The target is a bacterial ASCH domain-containing protein, and the sequence used here may represent a single domain of it. The site of interest is a surface formed by helices, short strands and the loops between them, where aromatic side chains lie among several acidic ones.

Target sequence: MKAQQMWQKFISVCPEYQNQSYQAWSYGVAPDELARLTIEQVKTATASAYEEYAIENEALPQVGALNIILDANDEAVCITKTIKVSVVPFLEVSEEHAFKEGEGDQSLRYWREVHEAFFEKSYKQSGLAFHDNILVVCEEFEVIYK

Starting binder, an 81-residue minibinder: QTIRVEVEVDDPVLARRLRQRAQTKADNLANRFMARGVNELTIDARVTDEGGEFILRERVVTASGEVFNYVSPLSLLPERI

In silico complex, binder last:
Amino acid sequence: MKAQQMWQKFISVCPEYQNQSYQAWSYGVAPDELARLTIEQVKTATASAYEEYAIENEALPQVGALNIILDANDEAVCITKTIKVSVVPFLEVSEEHAFKEGEGDQSLRYWREVHEAFFEKSYKQSGLAFHDNILVVCEEFEVIYK
Amino acid sequence: QTIRVEVEVDDPVLARRLRQRAQTKADNLANRFMARGVNELTIDARVTDEGGEFILRERVVTASGEVFNYVSPLSLLPERI
Repeated sequence: MKAQQMWQKFISVCPEYQNQSYQAWSYGVAPDELARLTIEQVKTATASAYEEYAIENEALPQVGALNIILDANDEAVCITKTIKVSVVPFLEVSEEHAFKEGEGDQSLRYWREVHEAFFEKSYKQSGLAFHDNILVVCEEFEVIYK
Repeated sequence: QTIRVEVEVDDPVLARRLRQRAQTKADNLANRFMARGVNELTIDARVTDEGGEFILRERVVTASGEVFNYVSPLSLLPERI
């Protein structure tokens, strides 16, 4: 099912959202696994690099935003609603946030290892150098349709 | 408002990802105009591959007939994990 098809089904049961916009995207690593964890509500948070929003001239994620999560085949798996946004230095990301991202053993140690590798790659693409004080956009979300 | 996105990239998976990103950029650009009270506009966004760099061109036409042109590099960032 494509994102637009899922959206039409969603607003047919929740018509209060019919005039709201959404964005459709896949996770930047392991998109099938992270999408599965999202549907299973093991993954209730995500992270992105704060500086990249300014470089790309994009607004930060906002509370109330609707997202259609795509798998590796560009097919819609669920709709999430962003419920919390915070910006913190990489080394100050909490154990609670790491747990909510639902990845690996859900520990802060695992979170730091994986996210350092992820942000090093994305920073290189932006012409930036990764360091331990980069700002991380931490989003929490809930699944509202699947 | 009306937003149109065209991607001139041959790889269909890459083109789809670039279209999603360009749509996000155009939505944000439209929101900046709307925040200044410009609620009726058209944005035509076009993505090309220029020597391994993706370039986004956005043409904004307001209801009053004003035209604004924006050119920027486009990447698949920001990405979420």

All structures and changes in binding described here are computational predictions, and none comes from a laboratory measurement.

The starting binder is modelled to engage the target through its C-terminal loop, from Pro78 to Ile81. The last residue, Ile81, rests against the target's Val29, Ala47, His115 and Phe118, while its backbone hydrogen-bonds to Lys43, Thr46 and Ala47. Each round mutates the best design so far and is judged against it.

Round 1 tests R80L. The binder's Arg80 lies against Trp25 and Thr46 of the target, forms a salt bridge with Glu139 and makes a main-chain hydrogen bond with Gly28. The mutation is expected to hurt, and it is dropped. The variant cannot be placed on the target reliably, so its contacts are unknown. Leucine is shorter and uncharged, which makes loss of the Glu139 pairing a plausible cause.

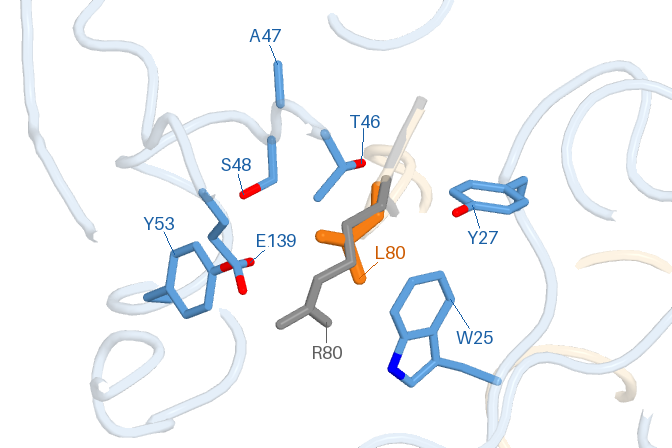
R80L near the target's Trp25, Thr46 and Glu139, with the old side chain in gray, the new one in orange and target residues in blue. These views use one predicted model apiece and draw its polar contacts as dashes; the text follows the consensus of the predictions, so the two can differ.

Round 2 combines P73L/L77P. Pro73, in the binder's fourth strand, has no persistent contact with the target, and Leu77, in the terminal loop, only grazes the target's Glu56 and Glu58. Predicted affinity is essentially unchanged, and the starting design stays. The modelled pose is uncertain, so little can be said beyond the fact that neither original side chain was making much contact.

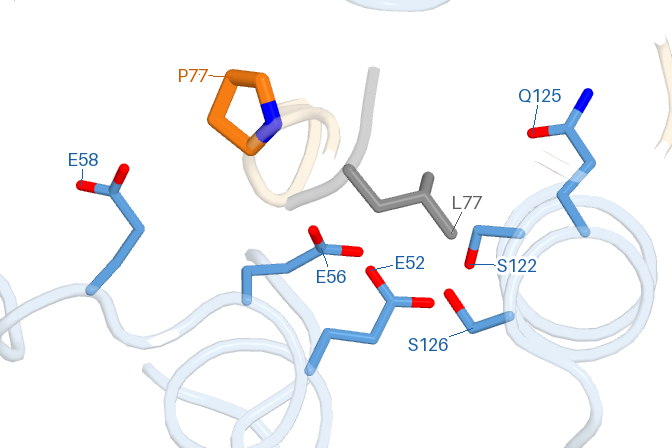
L77P, with the target's Glu52, Glu56, Glu58 and Gln125.

Round 3 introduces P78A/R80F. The binder's Pro78 sits against the target's Glu52, Tyr53 and Glu56, and Arg80 reaches past Trp25 to Glu139. The pair scores below the starting design and is discarded. No dependable pose emerges. Phenylalanine cannot form a salt bridge, and alanine offers less surface and rigidity than proline, so either mutation could be responsible.

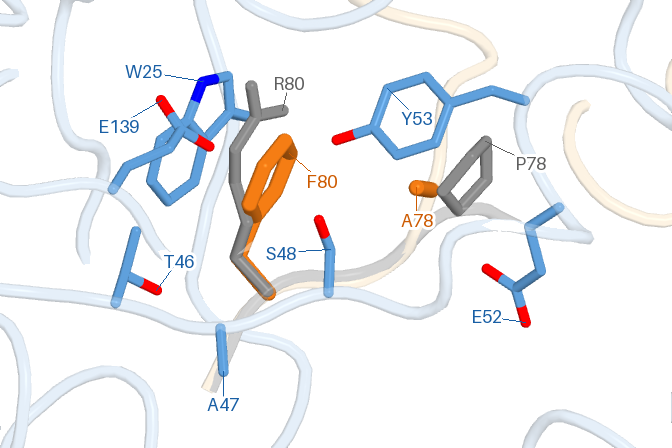
P78A/R80F among the target's Trp25, Thr46, Glu52, Tyr53 and Glu139.

Round 4 tries R80K/I81M, replacing the binder's partner for Glu139 and the terminal side chain that lies on the target's Val29, Ala47, His115 and Phe118. The prediction hardly moves, and the pair is not adopted. Lys80 reproduces the contacts of arginine, including the salt bridge. Met81 keeps the backbone hydrogen bonds and most of the packing, trading side-chain contact with Ala47 for Glu103 and Val114. The tail appears to tolerate replacements that preserve a long cation followed by a hydrophobic residue.

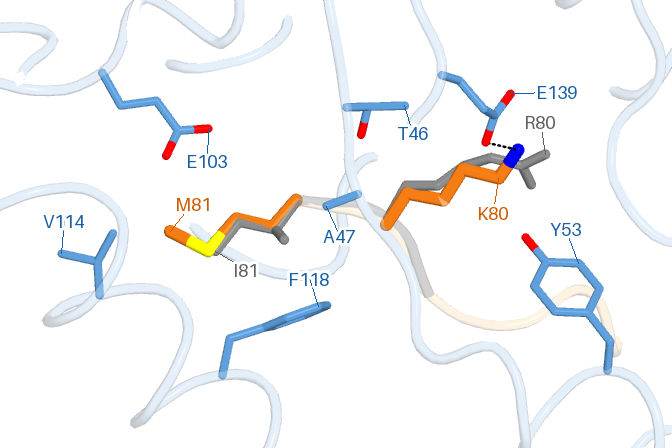
R80K/I81M, with the target's Thr46, Ala47, Glu103, Val114, Phe118 and Glu139.

Round 5 makes P73D/P78M. The binder's Pro73 has no regular partner on the target, whereas Pro78 meets Glu52, Tyr53 and Glu56. Predicted affinity falls, so both prolines remain. The pose is too uncertain to interpret. Added negative charge facing an acidic target and a more flexible tail are both possible causes, and this round cannot separate them.

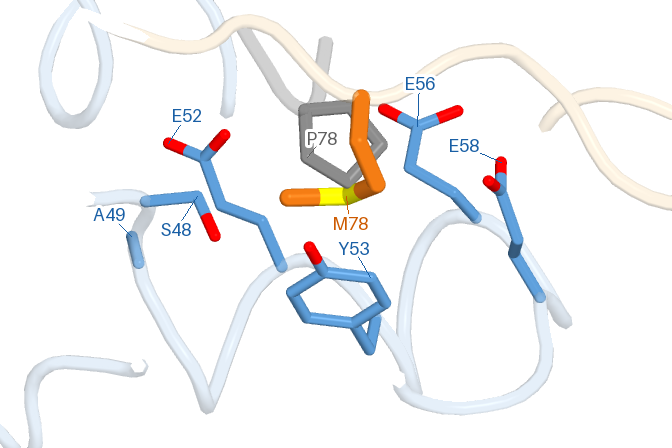
P78M beside the target's Glu52, Tyr53, Glu56 and Glu58.

Round 6 turns to the binder's first helix with V13E. Val13 makes no lasting contact with the target. The variant scores far above the starting design and becomes the best design so far. Glu13 itself only brushes the target's Ala72, but the binder's Arg16, one helical turn away, now hydrogen-bonds to Ser26 and to the backbone of Ala72, against which it also packs. The effect seems indirect: glutamate may position Arg16 or stabilize this end of the helix, helping it to serve as another binding surface.

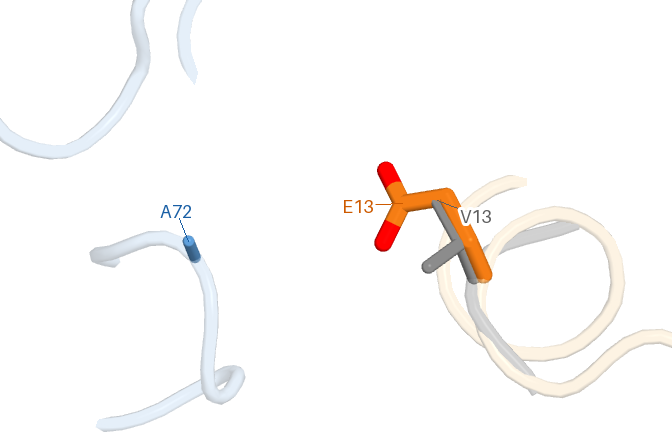
V13E near the target's Ala72, with the old binder superposed on the new pose.

Round 7 examines D11E. Asp11, in the loop just before that helix, does not touch the target consistently. The mutation is neutral in the prediction and is left out. Glu11 makes no regular contact either, as might be expected for a small, charge-preserving change outside the interface.

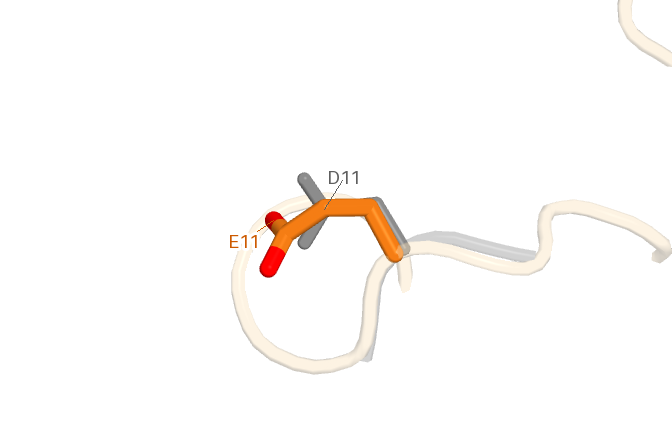
D11E, with no target residue near enough to be drawn.

Round 8 tests R16Y. In the best design so far, the binder's Arg16 contacts the target's Ser26 and Ala72 and forms a salt bridge with Asp74. The change is expected to hurt and is rejected. Tyr16 finds no stable partner, and the binder shifts: its Gln20 leaves the target's Trp25 and Ser26, while its Leu18 and Arg21 move against the region around Glu52 and Glu56. Tyrosine lacks the charge and multiple hydrogen-bond donors of arginine, which probably held the helix in this orientation.

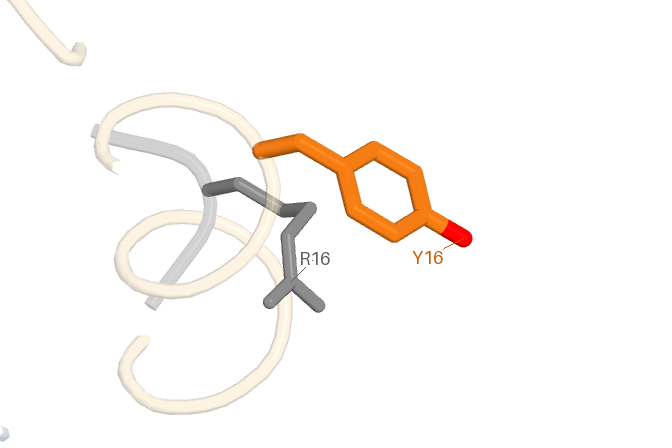
R16Y, with the old binder overlaid on the new pose and no target residue within drawing range.

Round 9 reverses a charge with E13K. The binder's Glu13 has only its faint contact with the target's Ala72. Predicted affinity drops, and glutamate is retained. Lys13 has no steady contact, the pose changes, and the binder's Arg16 loses its hold on Ser26 and Ala72. Since those contacts are missing with both valine and lysine at position 13, the negative charge plausibly supports Arg16 from within the helix.

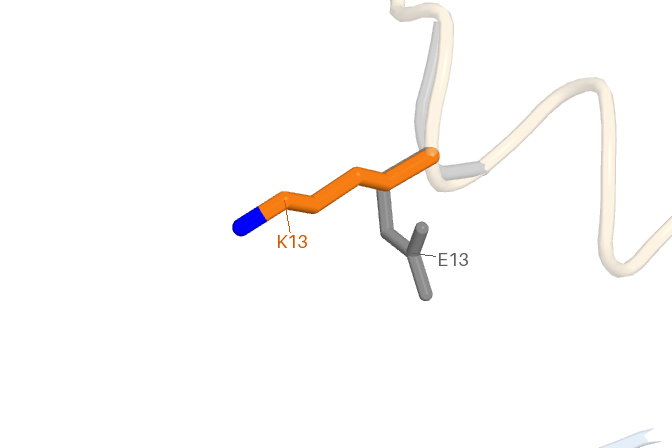
E13K, with the old binder superposed on the new pose and no target residue close enough to show.

Round 10 pairs E53R/E79L. The binder's Glu53, in its third strand, makes no sustained contact, and Glu79 in the tail rests on the target's Gly28. Predicted affinity rises sharply, and both mutations enter the best design so far. Arg53 remains free of steady contacts, while Leu79 lies against the target's Glu52, Tyr53 and Glu58. The binder also repositions. Its Arg16 releases Ser26 and Ala72, and farther along the helix Asn28 and Asn31 hydrogen-bond to the target backbone at Ala24 and Tyr22, respectively. Leucine offers a nonpolar surface to Tyr53, and both mutations make the binder less negative toward an acidic target, but their separate contributions are unknown.

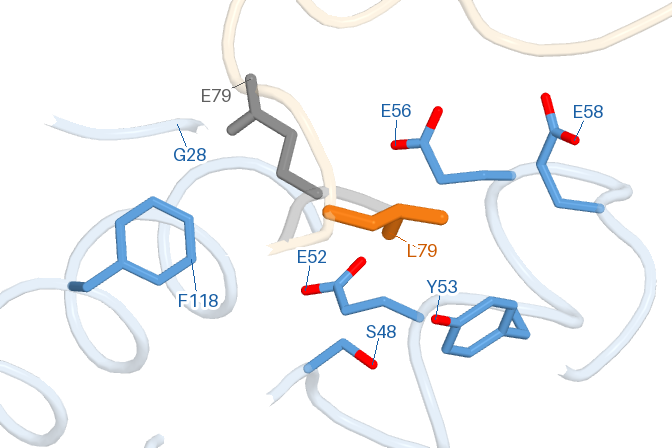
E79L, with the target's Gly28, Glu52, Tyr53, Glu58 and Phe118.

Round 11 applies N31T/P78F. The binder's Asn31 lies against the target's Ser21 and Tyr22 and hydrogen-bonds to the Tyr22 backbone, while Pro78 now sits on Tyr27 and Gly28. This variant scores far below the best design so far and is set aside. Thr31 only skims Ser21, and Phe78 touches Ser26 instead of the partners of proline. Threonine may be too short for the hydrogen bond and phenylalanine too bulky for the loop, and either could explain the result.

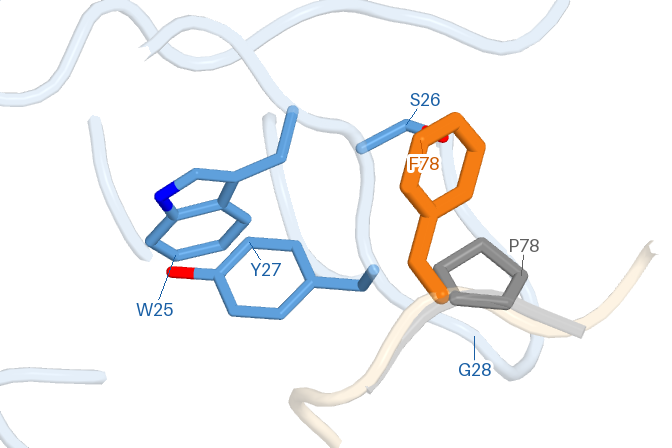
P78F beside the target's Trp25, Ser26, Tyr27 and Gly28.

Round 12 tries N31Y/P73Y. The binder's Asn31 has its hydrogen bond to the target's Tyr22, and Pro73 in this pose contacts Ile55. The pair is expected to hurt considerably and is not kept. Tyr31 packs against Trp7 and Tyr22 without the hydrogen bond, and Tyr73 has no regular contact. As the binder shifts, its Asn28 leaves Gln23 and Ala24, and its Lys25 loses a salt bridge with Glu58. Aromatic packing apparently does not compensate for these losses, although neither tyrosine is tested alone.

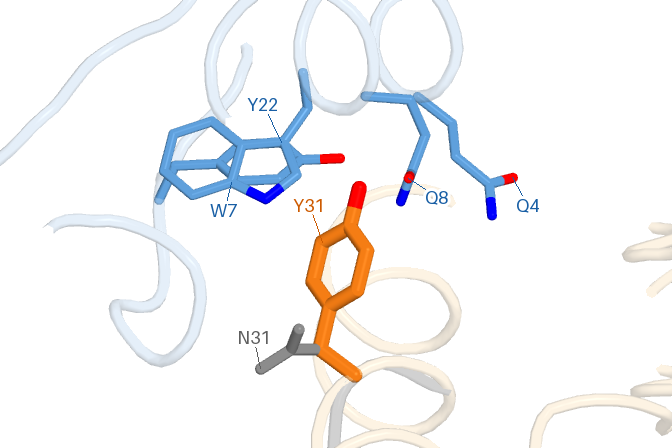
N31Y near the target's Gln4, Trp7, Gln8 and Tyr22, with the old binder laid over the new pose.

Round 13 introduces V71W in the binder's fourth strand, where Val71 makes marginal contact with the target's Asn57. The variant scores level with the best design so far, which stands. Trp71 hydrogen-bonds to Asn57 through its backbone, but the large ring finds nothing to pack against, which may be why it adds no predicted benefit.

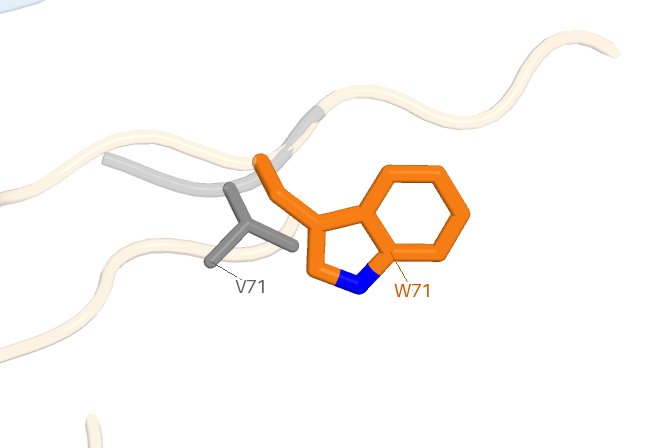
V71W, with no target residue close enough to appear.

Round 14 tests L79D. The binder's Leu79 lies against the target's Glu52, Tyr53 and Glu58. Predicted affinity falls steeply, and leucine stays. Asp79 places a negative charge close to Glu52, and the binder moves, losing the hydrogen bond from its Asn31 to Tyr22 and the packing of its Leu77 on Phe118. Charge repulsion, together with the loss of nonpolar surface, is the likely explanation.

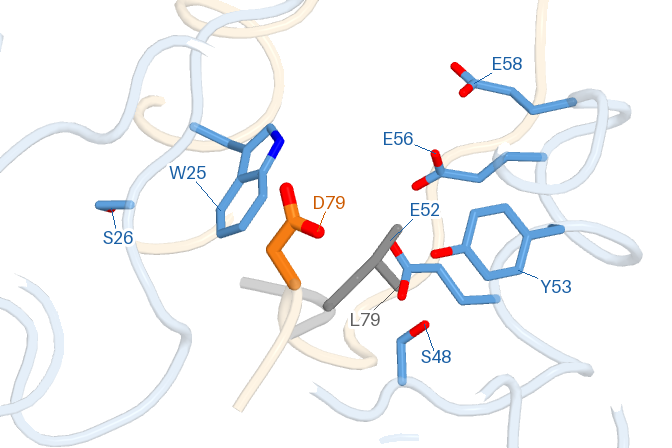
L79D among the target's Glu52, Tyr53, Glu56 and Glu58.

Round 15 combines K25I/L79K. The binder's Lys25, in the first helix, pairs with the target's Glu58, and Leu79 contacts Glu52, Tyr53 and Glu58. No appreciable change is predicted, and the pair is not carried forward. Ile25 has no steady contact, whereas Lys79 packs along Glu52 and Tyr53 and forms salt bridges with Glu56 and Glu58. Gains at one position may offset losses at the other. The acidic patch seems to accept lysine, whose long aliphatic stem can partly stand in for leucine.

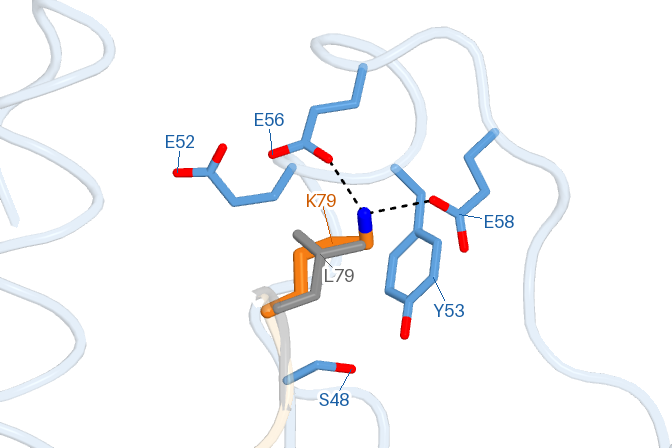
L79K, with the target's Glu52, Tyr53, Glu56 and Glu58.

Round 16 makes P73A, replacing the strand proline that touches the target's Ile55. The mutation is expected to help, and the variant becomes the best design so far. Ala73 has no persistent contact, but the pose changes. The binder's Gln20 now hydrogen-bonds to Ser26 and packs on Leu70, Arg21 takes over from Lys25 as the partner of Glu58, and Asn28 leaves Gln23 and Ala24. Contacts at position 73 do not explain the gain. Alanine may let the strand and tail settle differently, though the earlier replacements here, all made alongside other mutations, give no evidence that simply removing proline is enough.

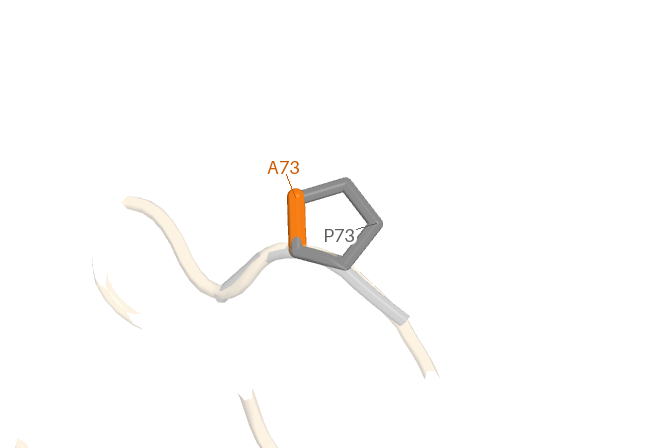
P73A, with the old binder superposed on the new pose and no target residue near enough to draw.

Round 17 examines R80P. The binder's Arg80 now lies against the target's Trp25, Tyr27, Thr46 and Ser48, and still bonds to Gly28 and Glu139. The variant scores far lower and is rejected. Pro80 keeps the main-chain hydrogen bond with Gly28 and much of the packing, but loses Tyr27 and the salt bridge. The binder shifts, and its Gln20 leaves Leu70 and Asp74. Proline may also distort the tail, but the pattern with leucine, phenylalanine and lysine points to the positive charge as the important feature.

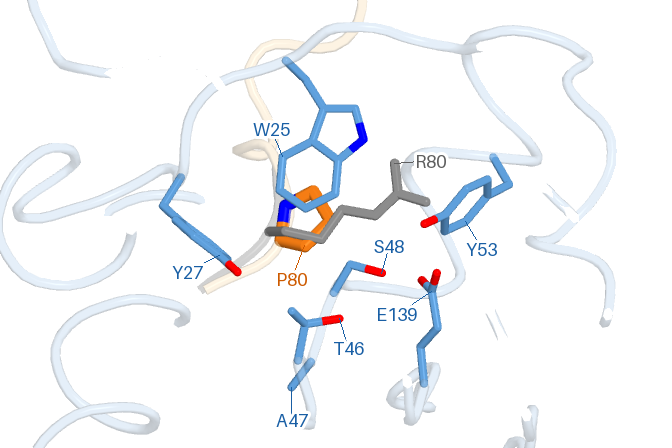
R80P, with the target's Trp25, Tyr27, Thr46, Ser48 and Glu139.

Round 18 tries Q1S at the binder's N-terminus, where Gln1 just reaches the target's Gln4. Predicted affinity holds steady, and the mutation is not taken up. Ser1 makes no regular contact, suggesting that the original one contributes little.

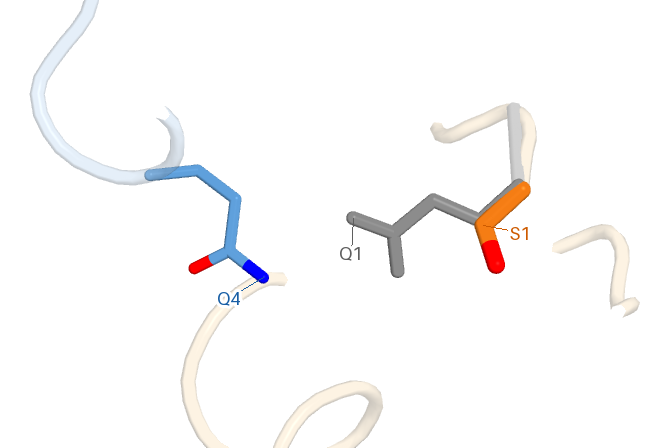
Q1S near the target's Gln4.

Round 19 tests N28E. The binder's Asn28 now rests on the target's Ser21 and hydrogen-bonds to the backbone of Tyr22. A large fall in affinity is predicted, so asparagine is retained. Glu28 scarcely contacts Tyr22, and the binder's neighboring Thr24 loses its packing on Tyr22 and Gln23. The side-chain amide of asparagine can donate a hydrogen bond to a backbone carbonyl, whereas the longer, charged glutamate cannot, and this probably loosens the helix.

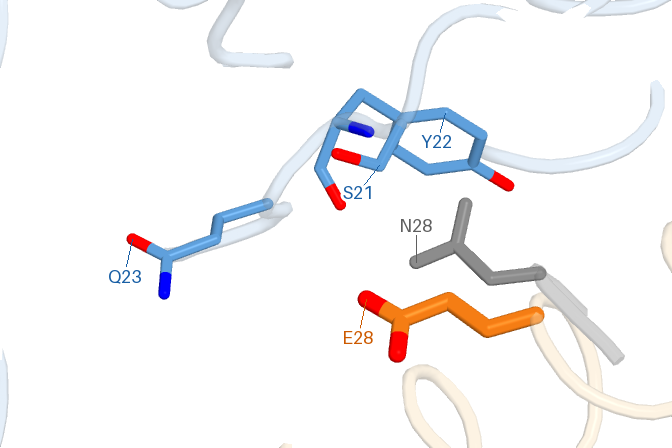
N28E beside the target's Ser21, Tyr22 and Gln23.

The best design overall is the one from round 16, carrying V13E/E53R/P73A/E79L. It scores far above the starting binder, and its interface is predicted with confidence.

Final binder sequence: QTIRVEVEVDDPELARRLRQRAQTKADNLANRFMARGVNELTIDARVTDEGGRFILRERVVTASGEVFNYVSALSLLPLRI

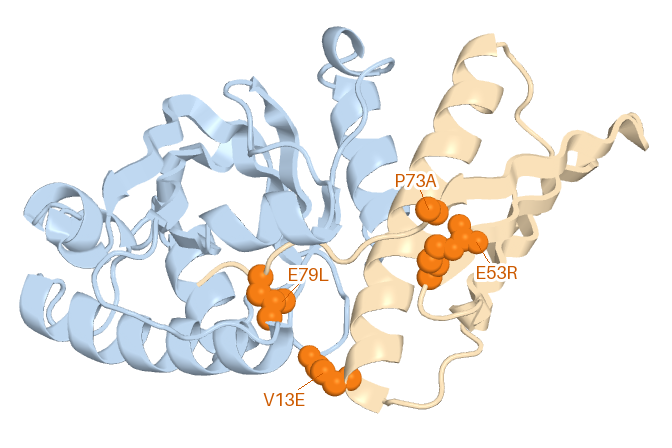
The final complex, with the target in pale blue, the binder in pale orange and the side chains that differ from the start as orange spheres.

The predictions favor a binder that grips this target with both a C-terminal tail and a polar helix face. In the tail, position 80 needs a long cation, arginine or possibly lysine, to lie along the target's Trp25 and pair with Glu139. Position 81 suits a hydrophobic residue, isoleucine or possibly methionine, against Val29, His115 and Phe118, with its backbone bonded to Lys43, Thr46 and Ala47. In the final pose, the binder's Leu79 covers Gly28 and Phe118 while Pro78 meets Glu52, Tyr53 and Glu58. These two residues trade surfaces as the pose changes, so their exact partners are less certain.

On the helix, the predictions favor hydrogen-bonding side chains: the binder's Gln20 for the target's Ser26 and Asp74, Asp27 and Asn28 for Tyr22, and Asn31 for Gln4 and Gln8. They are joined by Arg21, which pairs with Glu58, and Thr24, which packs on Tyr22 and Gln23. The binder's Glu13 and Ala73 appear to help indirectly, by influencing the pose. The changes to avoid are an acidic residue at position 28 or 79 and an uncharged one at position 80. Replacing Asn31 or Pro78 also looks unfavorable, although both were only tested alongside other mutations.